# An antibody Fv against an AbrB/MazE/SpoVT family protein

The starting design is an antibody Fv modeled against an AbrB/MazE/SpoVT family DNA-binding domain-containing protein from Euryarchaeota. Every structure and binding outcome here is computed, and none is measured.

Target sequence: MEKQLKVRKNSTVEDGAVRLSTKLLEELGISAGDMIEVVNSHISKKMRVEELDWMSKKEIELNENEIKNLETKEKAYLTIRL

Starting design: VH: QVQLQESGPGLVKPSETLSLTCTVSGGSISSDDYYWGWIRQPPGKGLEWIGSIEDDGDADYNPSLKSRVTISVDTSKNQFSLKMNSMTAADTAVYYCARAARTPLKSNLYYSVLYFDYWGQGTLVTVSS VL: QSALTQPPSVSGAPGQRVAISCTGSSANPGLGKFVHWYQQLPRTAPKLLIYGNSERPSGVPDRFSGSQSGTSASLVITGLQPEDEADYFCQSWDPDDDAYVFGTGTKVTVL

In silico complex, binder last:
Amino acid sequence: MEKQLKVRKNSTVEDGAVRLSTKLLEELGISAGDMIEVVNSHISKKMRVEELDWMSKKEIELNENEIKNLETKEKAYLTIRL
Amino acid sequence: QVQLQESGPGLVKPSETLSLTCTVSGGSISSDDYYWGWIRQPPGKGLEWIGSIEDDGDADYNPSLKSRVTISVDTSKNQFSLKMNSMTAADTAVYYCARAARTPLKSNLYYSVLYFDYWGQGTLVTVSS
Amino acid sequence: QSALTQPPSVSGAPGQRVAISCTGSSANPGLGKFVHWYQQLPRTAPKLLIYGNSERPSGVPDRFSGSQSGTSASLVITGLQPEDEADYFCQSWDPDDDAYVFGTGTKVTVL
Repeated sequence: MEKQLKVRKNSTVEDGAVRLSTKLLEELGISAGDMIEVVNSHISKKMRVEELDWMSKKEIELNENEIKNLETKEKAYLTIRL
Repeated sequence: QVQLQESGPGLVKPSETLSLTCTVSGGSISSDDYYWGWIRQPPGKGLEWIGSIEDDGDADYNPSLKSRVTISVDTSKNQFSLKMNSMTAADTAVYYCARAARTPLKSNLYYSVLYFDYWGQGTLVTVSS
Repeated sequence: QSALTQPPSVSGAPGQRVAISCTGSSANPGLGKFVHWYQQLPRTAPKLLIYGNSERPSGVPDRFSGSQSGTSASLVITGLQPEDEADYFCQSWDPDDDAYVFGTGTKVTVL
């Protein structure tokens, strides 16, 4: 299962992690702490899921280091694979 | 200071399309930090969010209005626009454009909750029966 | 349609304290946990009064304060002034509908 999500920078997300909404986790059948594949074009990285109740299902949050590692930016799109 | 001004017709016939434009001055519509919204208020009643748009054209809409609303942005003119189809008397309202921001607090609890920090003066749109 | 519930009106004498509640429902417990407040003077556009539950923009007097607990938020006006007579709206985001929602509005009357 693949899903495209809009990138938002958030410095409170830990290195190696992405933050997804609780609503999205429920839809995908995954839990906080799970490892998922995060993809930008030719770059792929396994990342740990953090969850947040008050977050849009259409968004993915990551810190600035991970934004740089994935060669992405605020408002761009990333793909997640289960 | 950022200023917003609504423009468009004040009278719309039933079943026709409303078209409004918001002109932004004193700042750029192109921004990573801001969103551009439309809110309406029927006379003597409360506020209803219609939708919001980012400078890249990515728009979100009130689910109750989504089927007949389109919001667009023209960054070269520093403007964003509202089109609302199939107008009825229930759509008579003051229409506001507004700038919105995400809460910049350390808590990520405010990340998805926009607030509208600058508003236009509003324009009354009457739908004649 | 979900709404943030506010009392229709509150009143107080000059110098008194009034409080306005803004409450989500048990059917939509996310609504009302993060609220902003707007003041609307007669025949004018709304003006941002409080954002992020309790933050005051520059130029807003400190007699306006906001707080949030559980699924409810509160706006408090101390030292009530005649110019505070206005409509007050809370606003939040509904995580179930992915929509911004304004409260039902409260008219403050200064006696």

Numbering is sequential along each chain. Binder residues carry VH or VL, and all others belong to the target.

The acidic CDR-H2 loop forms salt bridges with K6, R8, K58 and K75, while CDR-H1 also reaches R8 and K75. CDR-H3 lies against R8, M55, S56, E61 and E74. VL gathers around the loop bearing W54.

## CDR-H3 and the W54 loop

The first candidate combines VH R102Y and VH S112N. VH R102 pairs with E74 near the like-charged R8, while VH S112 rests on M55 and hydrogen-bonds to the S56 backbone. Our model suggests that the pair severely hinders recognition of the target. No reliable pose emerges, so contacts cannot explain the loss, and the starting design remains the baseline.

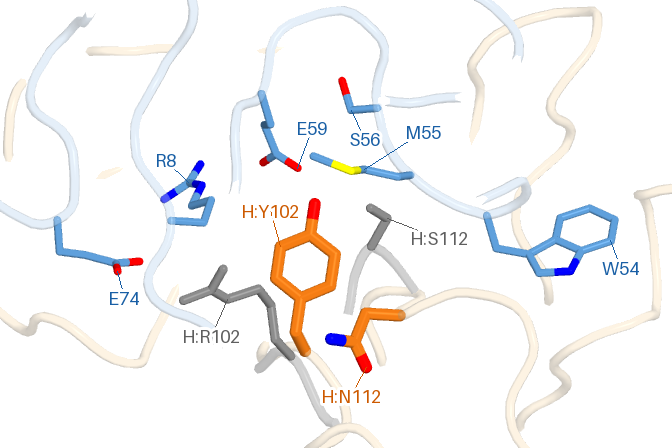
VH R102Y and VH S112N are overlaid on the earlier pose near R8, M55, S56 and E74, with old side chains gray, new ones orange and target residues blue. The close-ups each come from a single predicted structure, whose polar contacts are dashed; the description keeps to bonds found in a majority of the models.

Next come VH L109P and VL A99V. VH L109 only grazes L52 and W54, and VL A99 has no lasting contact. This variant should, by prediction, bind more tightly than the baseline, and both substitutions carry forward. The proline packs against L52 and the valine stays unengaged, while VH Y111 leaves R8 and VH S112 loses its bond to S56. Proline may usefully stiffen the loop, but this candidate does not isolate its effect.

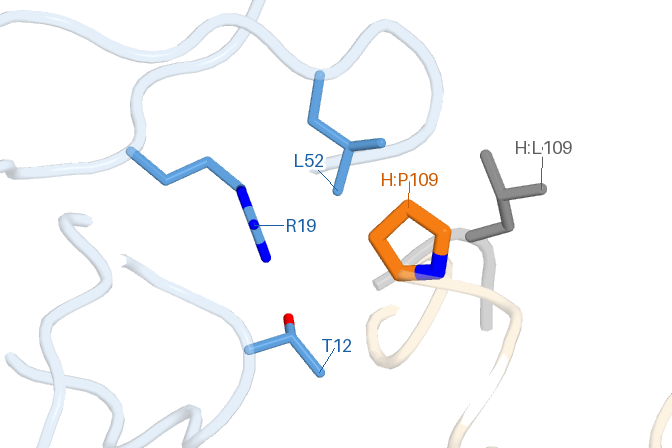
VH L109P is shown near T12, R19 and L52, with the old binder overlaid on the new pose.

VH S112N then returns alone, at a serine that now just brushes W54, M55, E59 and E61. The variant is predicted to engage the target more strongly and becomes the baseline. The asparagine hydrogen-bonds to the W54 backbone, plausibly through its longer reach. VH R102 gains a salt bridge to E59, VH K106 bonds to the K9 backbone and VH Y111 to N10, although VL K33 and VL F34 come off W54. This casts suspicion on VH R102Y in the first candidate, though the background differs.

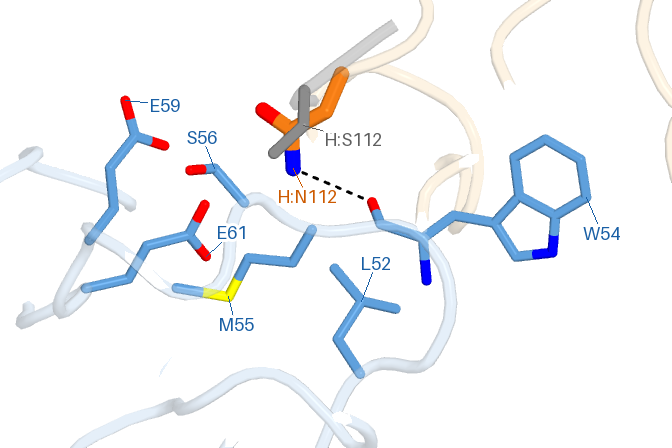
VH S112N is shown with W54, M55, E59 and E61.

## CDR-H2 and CDR-L3

VH E54Y and VL W93F replace a glutamate bridging K6 and R8 and a tryptophan lying across W54, M55 and S56. The variant's predicted affinity decreases sharply. The pose shifts, with the tyrosine against K75 and the phenylalanine retaining only S56, and VH D32 loses its salt bridge to K75. Lost charge pairing, a smaller aromatic surface or both could be responsible.

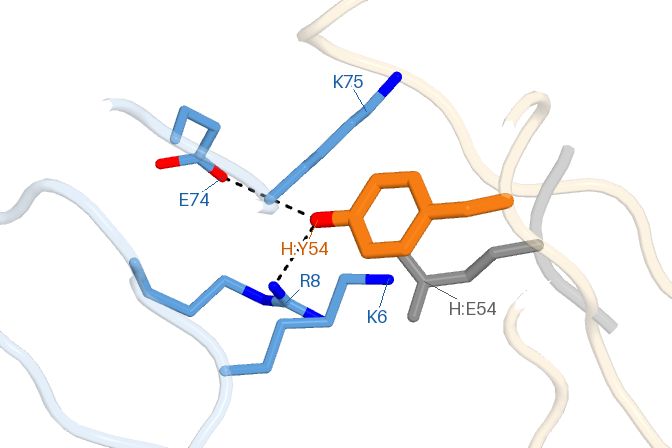
VH E54Y is shown with K6, R8, E74 and K75.

VH E54Q changes the same glutamate, this time with VH R102L, at the arginine paired with E59 beside R8. As a result, computed affinity falls steeply. There is no dependable pose to inspect, but both substitutions remove charges that form salt bridges in the baseline, which may account for the drop.

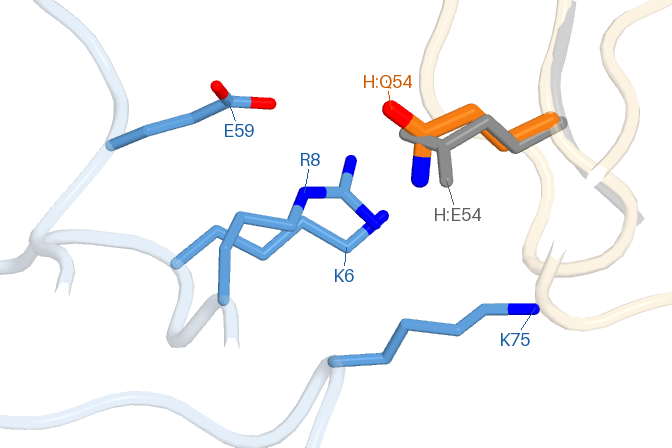
VH E54Q is overlaid on the earlier pose near K6, R8, E59 and K75.

VL S92G and VL D96T alter residues in faint contact with W54 and K23, respectively. The modeled complex suggests that they greatly loosen binding. The glycine makes no steady contact, and the threonine still skims K23. Farther away, VH K106 loses its hydrogen bond to K9, and VH Y111 those to N10 and E61. The local contacts explain little, so the effect may be indirect.

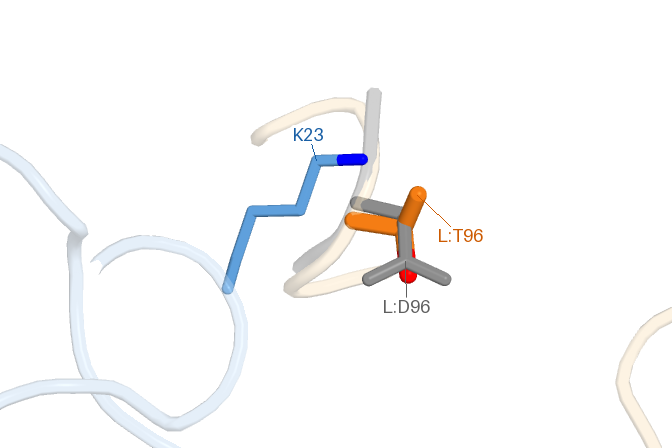
VL D96T is shown beside K23.

## CDR-H3 and neighboring contacts

VH D55L removes an aspartate paired with K75, while VH P109L restores leucine where the proline now lightly touches L52 and W54. Our model suggests that this combination strongly hinders recognition. In a shifted pose, VH L55 has no stable contact and VH L109 meets T12. VH E54 picks up K75, but VH S31 loses its bond there. Either the missing charge or a more flexible CDR-H3 could contribute.

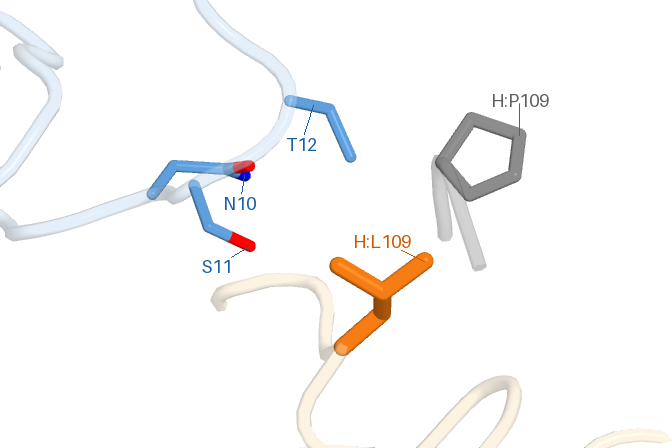
VH P109L is shown near N10, S11 and T12, with the old binder overlaid on the new pose.

VH Y110E and VH L114T replace a tyrosine resting on W54 and a leucine with no regular target partner. This variant is expected to bind far more tightly than the baseline, and both substitutions carry forward. VH E110 makes a backbone hydrogen bond to N10 and, with VH P109, packs against T12. VH R102 trades E59 for E61 and lies against R8, while the VH K106 bond to K9 and the VH Y111 bond to N10 disappear. The gain seems to reflect a reseated loop, and neither substitution can be credited alone.

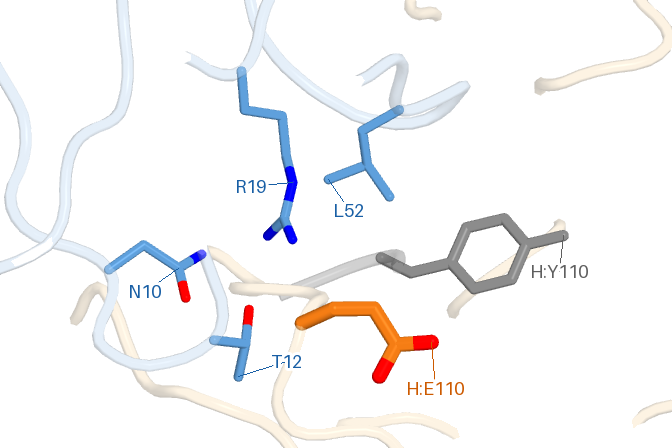
VH Y110E is shown near N10, T12, R19 and L52, with the old binder overlaid on the new pose.

VH R102K changes the arginine now touching R8 and E61, and VL S54N changes a serine without steady target contact. The variant is predicted to engage the target about as strongly as the baseline, which stays in place. The lysine remains near R8 but loses the packing and the salt bridge, and the asparagine finds no partner. Those arginine contacts therefore appear dispensable, at least with the positive charge retained.

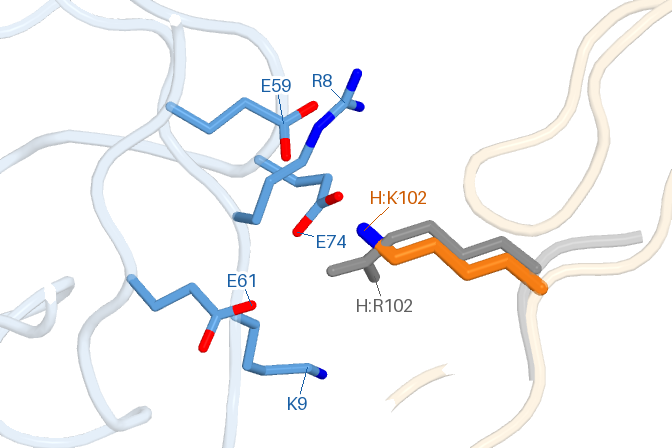
VH R102K is shown with R8, E59, E61 and E74.

## The K6, K58 and Y77 patch

VH D58E lengthens an aspartate that pairs with K6 and hydrogen-bonds to Y77. Predicted affinity is maintained, and the baseline is unchanged. Glutamate keeps both interactions and adds packing against Y77, so the extra methylene seems to fit without clear benefit.

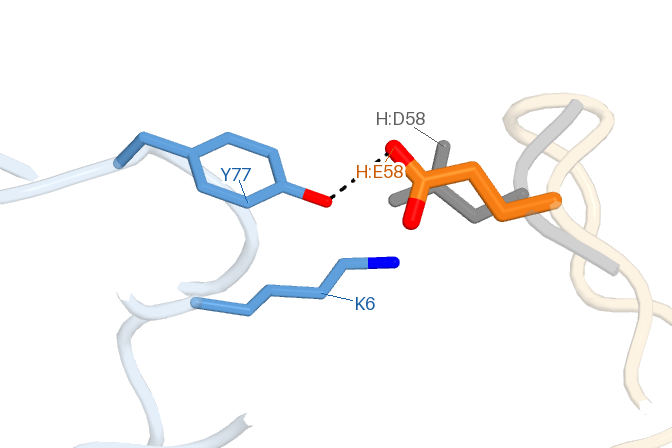
VH D58E is shown with K6 and Y77.

VH D58S changes that aspartate again, alongside VL D98N at a residue that grazes S56 and K58. As a result, modeled affinity decreases greatly. Neither new residue holds a contact, and the pose shifts: VH D32 loses its salt bridge to K75, VH D60 its bridge to K58, and VL W93 its packing against M55. Removing both negative charges may weaken attraction to this basic surface, but their shares are unresolved.

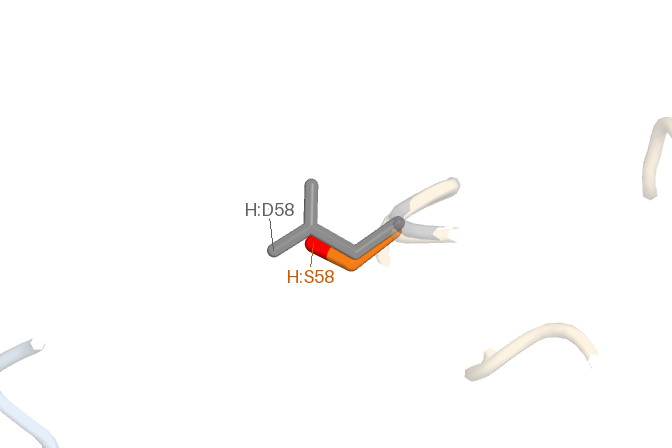
VH D58S is shown with the old binder overlaid on the new pose and no target residue close enough to draw.

VH D58V and VH D60E alter the partner of K6 and Y77 and the partner of K58. The modeled complex suggests that binding barely changes, so the baseline stands. Valine only brushes K6 and Y77, while glutamate keeps the K58 salt bridge. An acid at VH 58 thus appears optional here, and losing that charge is unlikely by itself to explain the previous candidate.

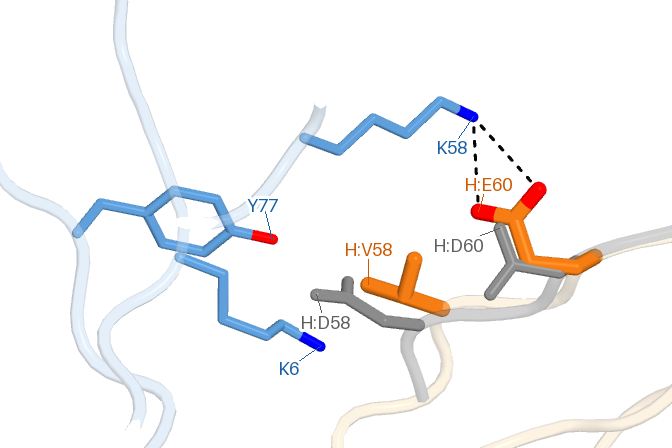
VH D58V and VH D60E are shown with K6, K58 and Y77.

## Around W54, K75 and R8

VL G30S and VL S92A both change residues at the fringe of W54. Our model suggests that they leave recognition essentially unaffected, and neither is kept. VL S30 makes a backbone hydrogen bond to W54, while VL A92 has no persistent contact. VH E110 also settles against L52 and VH V113 against W54. VH D32 approaches the like-charged E74, which may offset these additions.

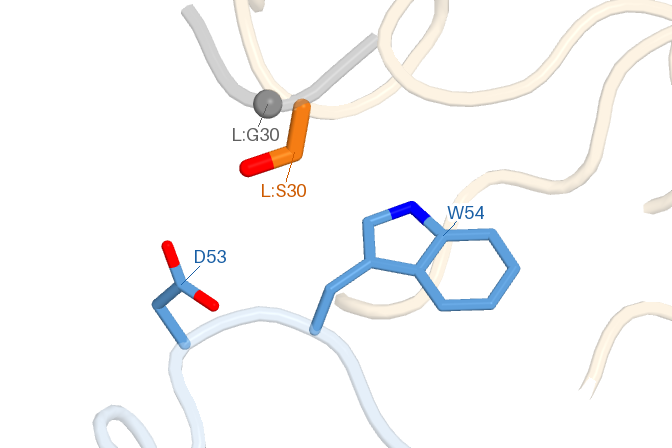
VL G30S is shown with D53 and W54.

VH S31G changes a serine whose backbone bonds to K75, and VL V99A reverts a valine with no steady contact. This variant should bind about as well as the baseline, according to the model, and is not adopted. Glycine keeps the bond, which needs no side chain, and alanine stays unengaged. The tolerated reversion hints that VH L109P drives the earlier paired gain.

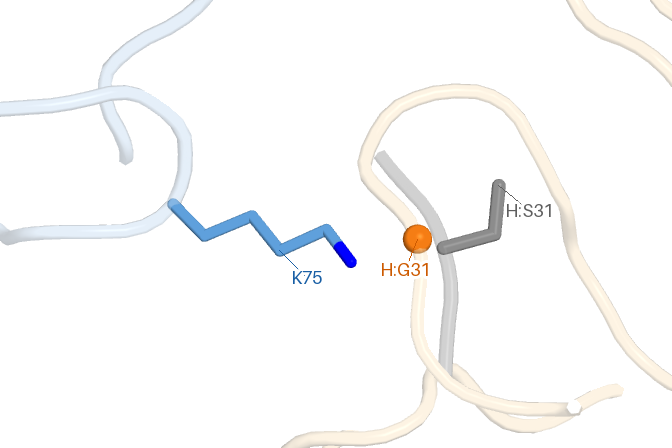
VH S31G is shown beside K75.

VH E54D shortens the glutamate bridging K6 and R8, and VH P109W replaces the proline against T12. The variant is predicted to engage the target less strongly than the baseline. Aspartate reaches only K6, and tryptophan merely skims N10 and T12. The salt bridges from VH D32 to K75 and VH D56 to K6 also disappear. Shorter reach and a poorly fitting ring are both plausible causes.

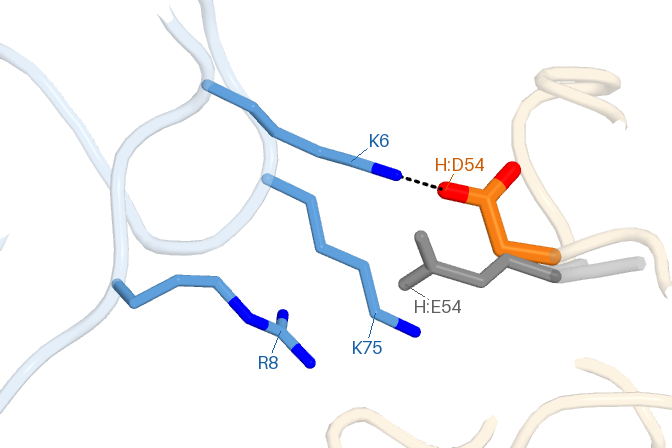
VH E54D is shown with K6, R8 and K75.

## The whole interface

The best design carries VH L109P, VH Y110E, VH S112N, VH L114T and VL A99V. It is predicted to bind far better than the starting design, with a confidently modeled interface.

Final design: VH: QVQLQESGPGLVKPSETLSLTCTVSGGSISSDDYYWGWIRQPPGKGLEWIGSIEDDGDADYNPSLKSRVTISVDTSKNQFSLKMNSMTAADTAVYYCARAARTPLKSNPEYNVTYFDYWGQGTLVTVSS VL: QSALTQPPSVSGAPGQRVAISCTGSSANPGLGKFVHWYQQLPRTAPKLLIYGNSERPSGVPDRFSGSQSGTSASLVITGLQPEDEADYFCQSWDPDDDVYVFGTGTKVTVL

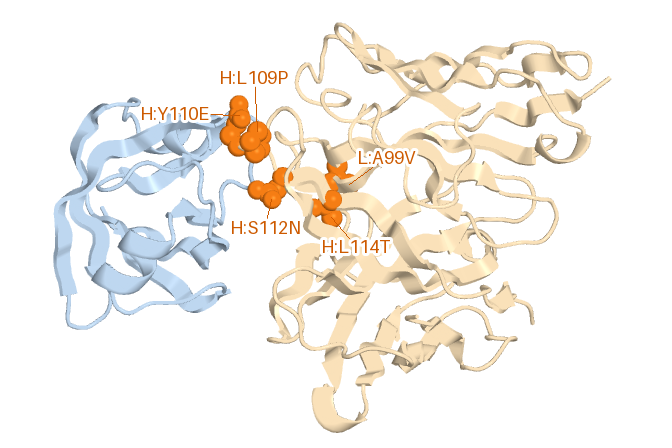
The final complex shows the target in pale blue and the binder in pale orange, with side chains that differ from the start as orange spheres.

The predictions favor an acidic VH surface facing K6, R8, K58 and K75, supplied by VH D32, VH E54, VH D55, VH D56 and an acid at VH 60. Glutamate at VH 54 spans K6 and R8, and every candidate replacing it fares worse, though always with a second substitution. The W54 loop is best served by ring-shaped side chains, including VH Y111, VL F34, VL W93 and VL P95.

In CDR-H3, the predictions favor proline at VH 109 and glutamate at VH 110 against T12, accompanied by threonine at VH 114, and arginine or lysine at VH 102. Asparagine at VH 112 helps when introduced alone, although it is not among the final interface's main contacts. VH 31 and VL 99 tolerate smaller residues, and VH 58 accepts glutamate or, alongside VH D60E, valine.

The changes to avoid, all judged from paired substitutions, are neutralizing VH 54, VH 55 or VH 102, putting bulky residues at VH 109, shrinking VL W93, and removing the acids of CDR-L3.